# Nanobody substitutions against a UspA domain protein

Target, a UspA domain protein: MDTINMKMLVAFDGSENSFKAINYVGGVARNCAGCEIVLLYVERLPDKDLFSDDKSWKDQCEKNEHDITIKLTEARKKLVSMGVSEEEVEVEYFASCKSPFHETDVCSTGRSIGMDILRLREEGGYGTIVIGRRGVSKAEEFLFGSVSTKVVQSAVDCTVWVVS

Starting nanobody, numbered sequentially along the chain: QVQLVESGGGLVQAGGSLRLSCAASRYRLIVPGVAWFRRAPGKEREFVAAINLLEGTTYYADSVKGRFTISRDHAKNTVSLQMNSLRPEDTAVYYCAITFDFTEDFGPERFTYWGQGTRVTVSA

Backbone model:
Amino acid sequence: MDTINMKMLVAFDGSENSFKAINYVGGVARNCAGCEIVLLYVERLPDKDLFSDDKSWKDQCEKNEHDITIKLTEARKKLVSMGVSEEEVEVEYFASCKSPFHETDVCSTGRSIGMDILRLREEGGYGTIVIGRRGVSKAEEFLFGSVSTKVVQSAVDCTVWVVS
Amino acid sequence: QVQLVESGGGLVQAGGSLRLSCAASRYRLIVPGVAWFRRAPGKEREFVAAINLLEGTTYYADSVKGRFTISRDHAKNTVSLQMNSLRPEDTAVYYCAITFDFTEDFGPERFTYWGQGTRVTVSA
């Protein structure tokens, strides 16, 4: 029997659009035994130049991590409450290479969230990428959903779901 | 799947110390709660210590209070268990486990993912 690649990479940034994507994924995947879901957060560090010292910048990085931990936990609980098996939902935090709290070779260079998603899709062998049309940032809204556009235009050998 | 990796187990004489660590195998460990459990031969898993990573609050079984300290190393993204004044009764396989729904009920069924365990042997 041929197997369909049911591994899904769900880009998540804690925005309302990310939670709409979670609802859609939950509705589809709850009837899909063996559908593996990975909630992916790609870290973007606050601009150091906006801070008076290194400590205040590090404090903000830690606060951002704390805040997204709450939202990722909420998103995972939502999927499980919709009927997705607990063991089929993972959460992955793709840290910035410049993070003050990170020492690993697997990290985001900070150049493009879309490219990070595409790289992780290829490396992890995901059959599906799920993204919201826009992120949390007003600049991303102004730039017309550059992450989803990049992913749709450049994805190879996978299915892309764009949830609005 | 998240893979939890415990380290730091070994053989130590009574009165000695060991430090156990728990980390995710590849990505940053991002969860609201982590606990250590242990399993001695012929016994069920028992709670040892827990930390709420969002609030920083720590919890201990009565049998280890004052001797064991659970802590987070934020820079290394690890949770550690410092075990001092070790006794032969502390001999067990020690497991780290994570939960996405942190409560003060530390039954093993409250924890979603478990490490493979690291053995601690305390000789008399």
């Amino acid at each position: 029997m041929d197997t369909i690649n049911m591994k899904m990479l769900v880009a998540f940034d804690g925005s309302e659009n990310s939670f709409k994507a979670i609802n859609y994924v939950g509705g589809v995947a709850r009837n899909c035994a063996g559908c593996e879901i990975v909630l992916l957060y790609v870290e973007r560090l606050p601009d150091k130049d906006l801070f008076s010292d290194d400590k205040s910048w590090k404090d903000q990085c830690e606060k951002n991590e704390h805040d997204i931990t709450i939202k990722l936990t909420e998103a995972r609980k939502k999927l499980v409450s919709m009927g997705v098996s607990e063991e089929e939902v993972e959460v992955e935090y793709f840290a910035s290479c410049k993070s003050p709290f990170h020492e690993t070779d697997v990290c985001s260079t900070g150049r493009s969230i879309g490219m990070d998603i595409l790289r992780l899709r290829e490396e992890g062998g995901y059959g599906t990428i799920v993204i919201g049309r826009r992120g949390v940032s007003k600049a991303e809204e102004f730039l017309f959903g550059s992450v989803s556009t990049k992913v749709v235009q450049s994805a190879v050998d996978c299915t892309v779901w764009v949830v609005s | 799947q998240v893979q939890l990796v415990e380290s730091g187990g070994g053989l130590v004489q009574a009165g000695g110390s060991l430090r156990l660590s728990c980390a995710a195998s590849r990505y940053r460990l991002i969860v609201p709660g982590v606990a250590w459990f242990r399993r001695a031969p012929g016994k069920e898993r028992e709670f040892v210590a827990a930390i709420n990573l969002l609030e920083g609050t720590t919890y201990y079984a009565d049998s280890v209070k004052g001797r064991f300290t659970i802590s987070r190393d934020h820079a290394k993204n690890t949770v550690s268990l410092q075990m001092n004044s070790l006794r032969p009764e502390d001999t067990a396989v020690y497991y780290c486990a994570i939960t996405f729904d942190f409560t003060e009920d530390f039954g093993p069924e409250r924890f979603t993912y478990w490490g493979q365990g690291t053995r601690v042997t305390v000789s008399a």

All structures and changes in binding described here were predicted, not measured.

## Round 1: I30V and Y113W

The substitutions I30V in CDR1 and Y113W in CDR3 together came out ahead of the starting design in the prediction. The smaller Val30 kept isoleucine's contacts with target Glu65, Thr69 and Tyr93, while Trp113 rested against target Glu87, which tyrosine had only grazed. Binder Arg72 lost its salt bridge to target Glu65. Neither substitution could be credited separately, and both entered the running best.

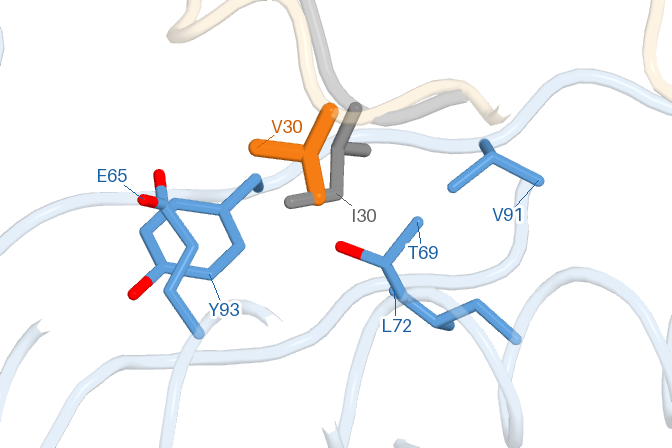
I30V near target Glu65, Thr69 and Tyr93, with the old side chain gray, the new one orange and target residues blue. Dashes in these pictures mark polar contacts in a single prediction; some don't hold up in repeat predictions, and the text doesn't count them.

## Round 2: L54I

L54I in CDR2 gave a poorer predicted binder and was dropped. Leu54 had lain against His66, Thr69 and Ile70 on a target helix, with a backbone hydrogen bond to His66. Ile54 kept only the Ile70 contact, although binder Arg72 regained its salt bridge. Isoleucine branches closer to the backbone than leucine, which may have suited this helical surface less well.

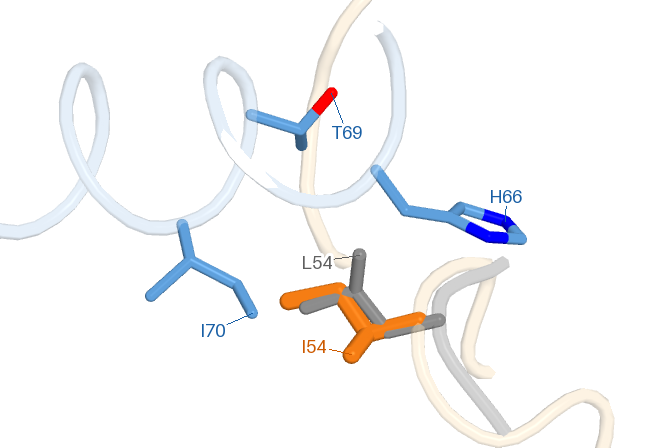
L54I beside target His66, Thr69 and Ile70.

## Round 3: R26I and V30L

Combining R26I and V30L in CDR1 was expected to reduce affinity greatly, so the running best stood. Arg26 had formed a salt bridge with target Glu123, and Val30 had touched target Glu65, Thr69 and Tyr93. The variant could not be placed reliably on the target, leaving lost charge and altered shape as possible causes.

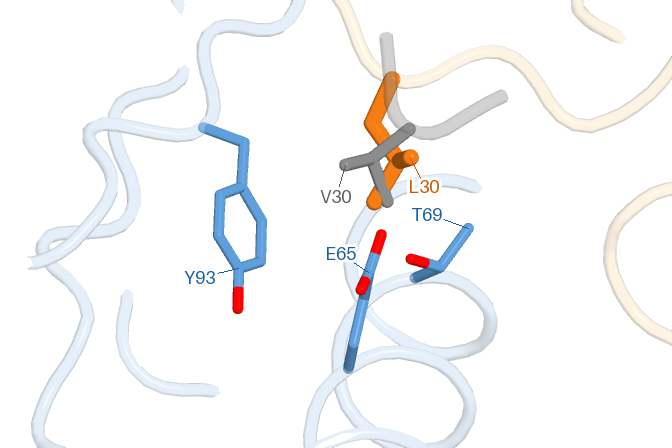
V30L with target Glu65, Thr69 and Tyr93.

## Round 4: T112I

Predicted binding was essentially unchanged by T112I in CDR3. Threonine had only brushed target Arg76 and Glu86, whereas isoleucine settled against Glu86. A hydrocarbon side chain probably gained little beside a charged partner, and Thr112 was retained.

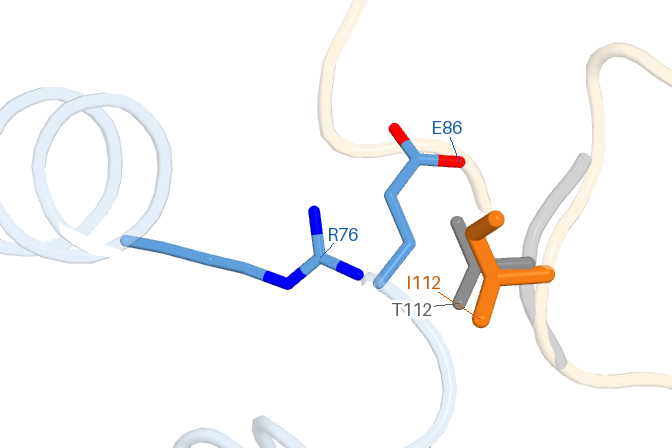
T112I near target Arg76 and Glu86.

## Round 5: Y27P

Y27P in CDR1 was expected to enhance affinity and joined the running best. Tyr27 had hydrogen-bonded to target Glu92 and lain against both it and Phe94. Proline made no lasting target contact, but the nanobody shifted. Binder Arg26 exchanged its salt bridge with target Glu123 for one with Glu92, and binder Arg28 gave up packing against target Glu65 and also paired with Glu92. Binder Val2 lost a backbone hydrogen bond to target Glu90.

Proline restricts the backbone, so it may have favored a loop shape that presented both arginines to the acidic target strand.

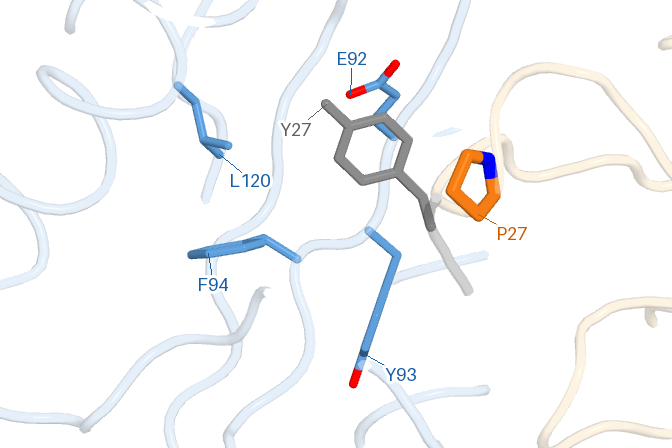
Y27P alongside target Glu92, Tyr93 and Phe94.

## Round 6: E104G and W113Y

The CDR3 pair E104G and W113Y finished about level with the running best in the prediction and was not kept. Neither residue at position 104 engaged the target steadily. Tyr113 replaced tryptophan's packing against target Glu87 with hydrogen bonds to that residue's backbone and to target Glu90, possibly an even trade.

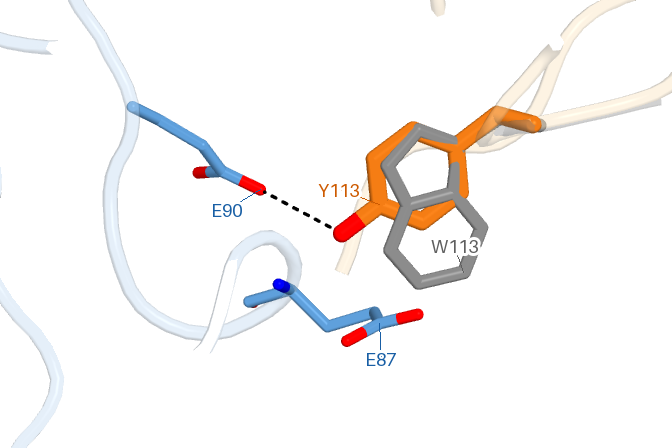
W113Y near target Glu87 and Glu90.

## Round 7: R26L

With R26L in CDR1, the design fell far behind in the prediction. Arg26 had formed salt bridges with target Glu90 and Glu92, which leucine scarcely reached. A new backbone hydrogen bond between binder Ala75 and target Phe101 evidently did not compensate. This lone substitution suggested that the acidic strand favored a long, positively charged partner, and Arg26 stayed.

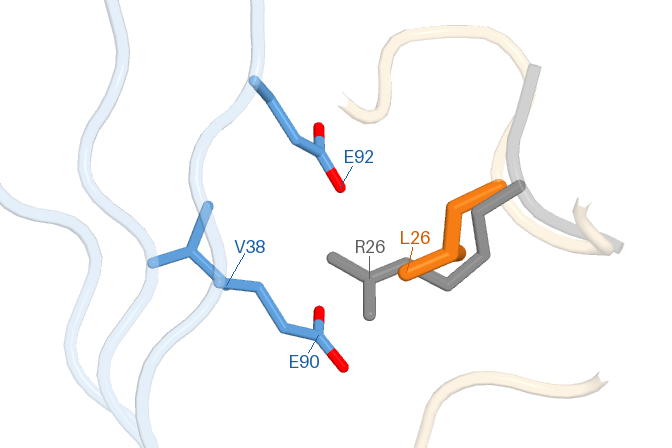
R26L with target Val38, Glu90 and Glu92.

## Round 8: L29P

L29P in CDR1 produced a much poorer predicted binder and was discarded. Leu29 had leaned against target Glu90, but the variant yielded no dependable arrangement to inspect. Proline lacks an amide hydrogen and fits poorly in strands, so it may have disturbed the neighboring backbone pairing between binder Val30 and target Val91.

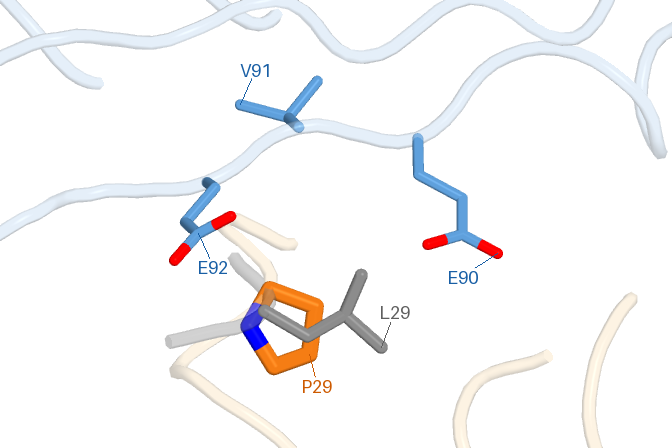
L29P beside target Glu90, Val91 and Glu92.

## Round 9: V30I and F100W

V30I in CDR1 and F100W in CDR3 came out behind in the prediction, and neither was adopted. Ile30 preserved the backbone hydrogen bond to target Val91, but of valine's packing against Val91, Glu92 and Tyr93, only that with Tyr93 survived. Trp100 kept phenylalanine's contact with target Arg76 and added Glu90. Binder Gln1 lost its backbone hydrogen bond to that glutamate, while binder Ala75 gained one to target Phe101. Extra bulk at either position could have unsettled the fit.

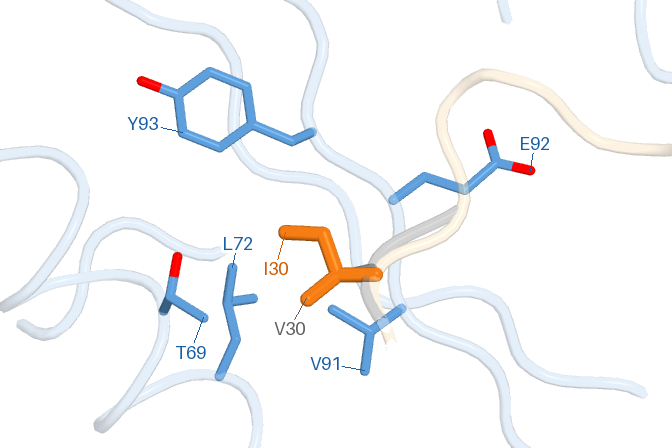
V30I near target Val91, Glu92 and Tyr93.

## Round 10: R26S and P32G

A large drop in affinity was predicted for R26S with P32G, both in CDR1, and the running best was unchanged. Arg26 had paired with target Glu90 and Glu92, while Pro32 had just skimmed target Thr73. No trustworthy complex emerged for the variant. Losing the charge was a plausible cause, as in round 7, though glycine might also have loosened the loop.

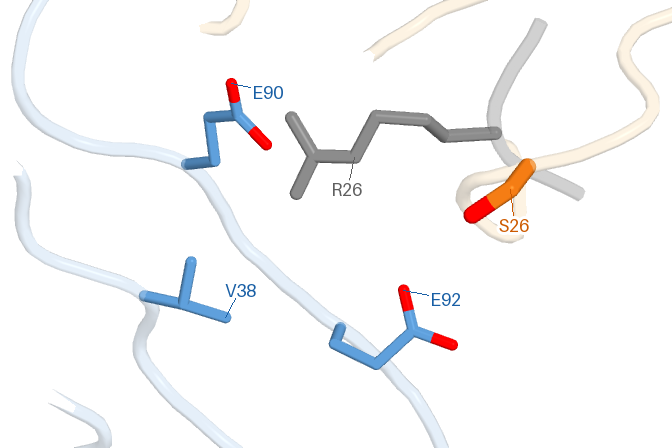
R26S with target Val38, Glu90 and Glu92.

## Round 11: V31A and W113Y

V31A in CDR1 with W113Y in CDR3 made a better predicted binder, which became the running best. Position 31 had no persistent target contact before or after. Like tryptophan, Tyr113 lay against target Glu87, but it also touched Glu90 and hydrogen-bonded to both, reaching Glu87 at its backbone. Binder Gln1 gained a backbone hydrogen bond with Glu87, and binder Val2 and Arg28 gained packing against target Glu90 and Tyr93, respectively. Binder Leu29 eased away from Glu90.

W113Y had brought no net gain alongside E104G, so alanine may have helped indirectly by letting CDR1 settle, but V31A was never tried alone.

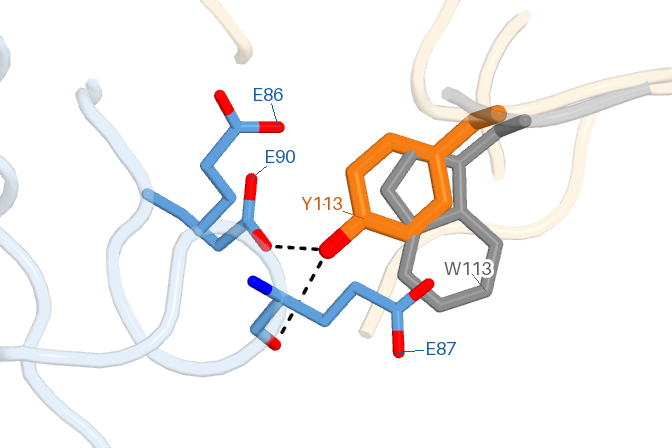
W113Y beside target Glu86, Glu87 and Glu90.

## Round 12: R26L and P32I

The CDR1 substitutions R26L and P32I were expected to reduce affinity and were set aside. Leu26 lost arginine's packing against target Glu90 and its salt bridge to Glu92, while Ile32 met target Thr73 more fully than proline had. Binder Leu29 and Leu54 gained contacts, but Gln1, His74 and Tyr113 lost some. The setback was smaller than for R26L alone, although the running best had changed in between, so P32I could not be credited.

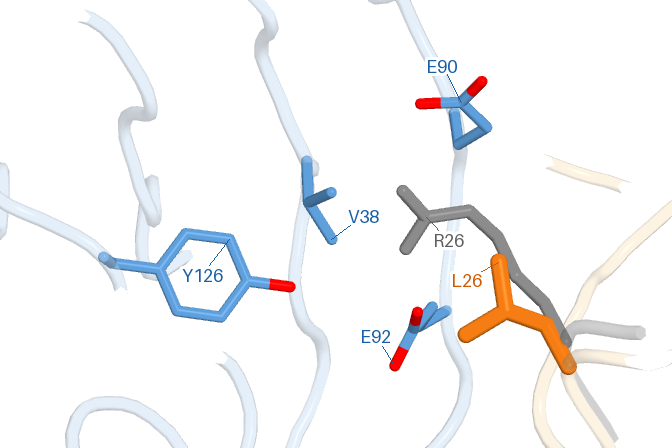
R26L near target Glu90, Glu92 and Tyr126.

## Round 13: R28Y and P32H

R28Y and P32H in CDR1 left the design far behind in the prediction and were not carried forward. Arg28 had stretched across target Glu92, Tyr93 and Phe94, forming a salt bridge with Glu92. Tyr28 kept the backbone hydrogen bond to Tyr93 and reached target Val106, but lost the salt bridge and the packing against Tyr93. His32, like proline, hardly met target Thr73. The missing charge was a likely contributor, though histidine's effect could not be separated.

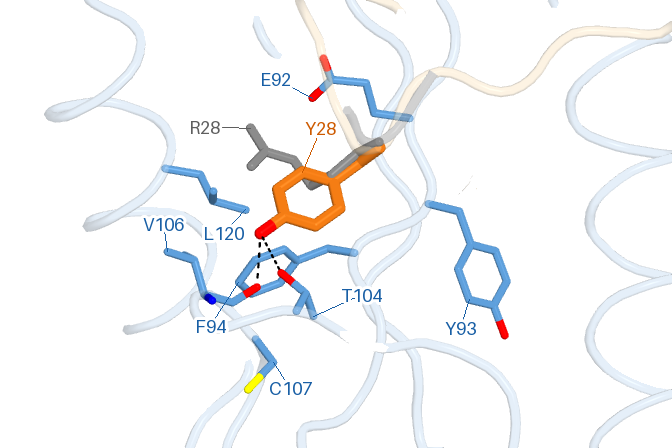
R28Y with target Glu92, Tyr93, Phe94 and Val106.

## Round 14: R28S and D101N

Pairing R28S in CDR1 with D101N in CDR3 gave a far poorer predicted binder, so the running best remained. Ser28 hydrogen-bonded to target Glu92 and kept the backbone pairing with Tyr93, but lacked arginine's salt bridge and its packing against Tyr93 and Phe94. Asn101 lost aspartate's salt bridge to target Lys77, only grazing that residue and Glu86. Each substitution removed a charge pair, and either or both could have mattered.

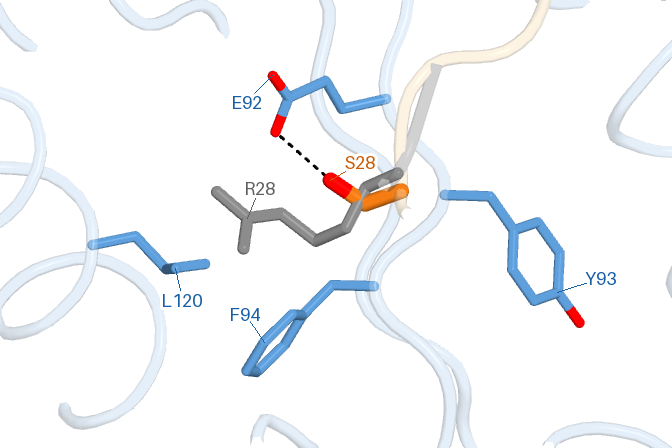
R28S alongside target Glu92, Tyr93 and Phe94.

## Round 15: L29K and P32Y

L29K with P32Y, both in CDR1, was expected to reduce affinity sharply, and neither was kept. Leu29 had only lightly touched target Glu90, Val91 and Glu92, as Pro32 had target Thr73. The variant's placement was too uncertain for contacts to explain the result.

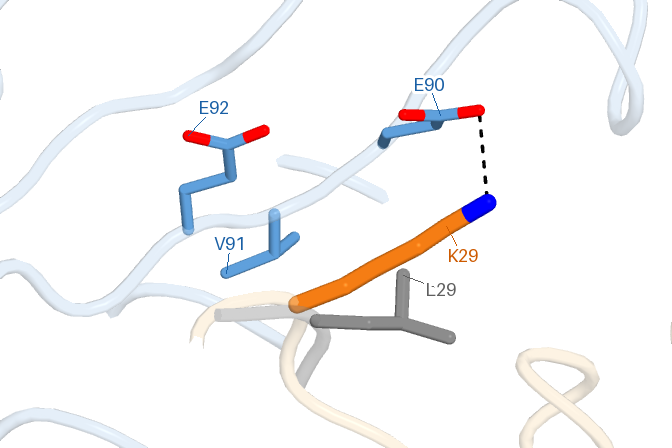
L29K near target Glu90, Val91 and Glu92.

## Round 16: L29I and L54I

L29I in CDR1 and L54I in CDR2 came out far behind in the prediction and were dropped. Ile29, like leucine, made only glancing contact with the target strand. Ile54 this time kept the hydrogen bond to target His66 and the contact with Thr69, and added Ile70. The losses lay elsewhere, between binder Gln1 and Tyr113 and target Glu87, and between binder Arg26 and target Glu90. Contacts at the substituted positions did not explain so large a decline.

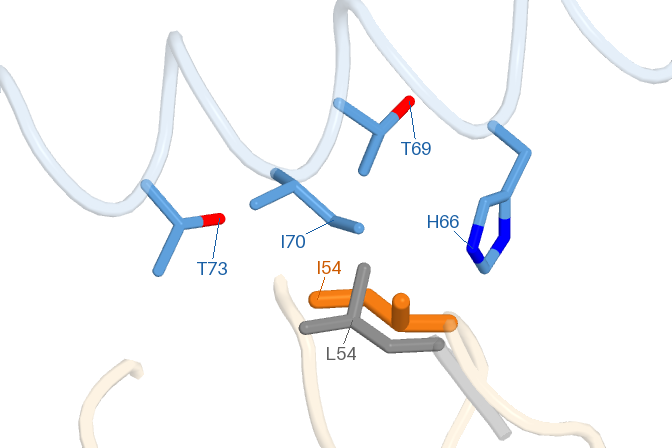
L54I with target His66, Thr69, Ile70 and Thr73.

## The overall best design

The design from round 11 was the overall best, and a far better predicted binder than the start. It carried Y27P, I30V and V31A, with position 113 back at its starting tyrosine.

Final sequence: QVQLVESGGGLVQAGGSLRLSCAASRPRLVAPGVAWFRRAPGKEREFVAAINLLEGTTYYADSVKGRFTISRDHAKNTVSLQMNSLRPEDTAVYYCAITFDFTEDFGPERFTYWGQGTRVTVSA

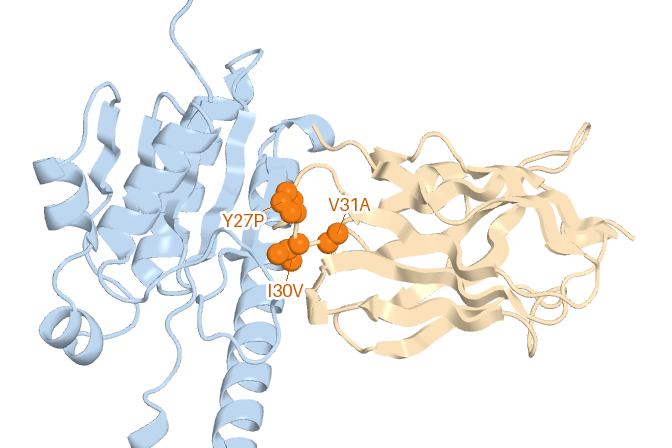
The whole final complex, with the target pale blue, the binder pale orange and the side chains changed by Y27P, I30V and V31A as orange spheres.

## What this target wants from a binder

The predictions, with moderate confidence in the final interface, favored a CDR1 running along the target strand from Glu90 to Phe94. Binder Arg28 and Val30 paired their backbones with target Tyr93 and Val91, while Arg26 and Arg28 supplied long, positive side chains to target Glu92. The preferred loop also had proline at 27 and compact residues at 30 and 31, though the latter positions changed only in combinations.

Around this core, binder Leu54 met target His66 and Thr69, aromatic Phe100 lay against target Arg76, and acidic Asp101 paired with target Lys77. Binder Gln1, Val2, Thr112 and Tyr113 engaged the target's Glu86, Glu87 and Glu90 patch, with isoleucine at 112 and tryptophan at 113 apparently tolerated. Framework His74 and Ala75 reached the target loop around Phe101.

The predictions disfavored removing the binder's charge at 26, placing proline at 29 or using isoleucine at 54. Less directly, paired substitutions argued against neutralizing 28 or 101, enlarging 30 or 100, and otherwise replacing Leu29 or Pro32.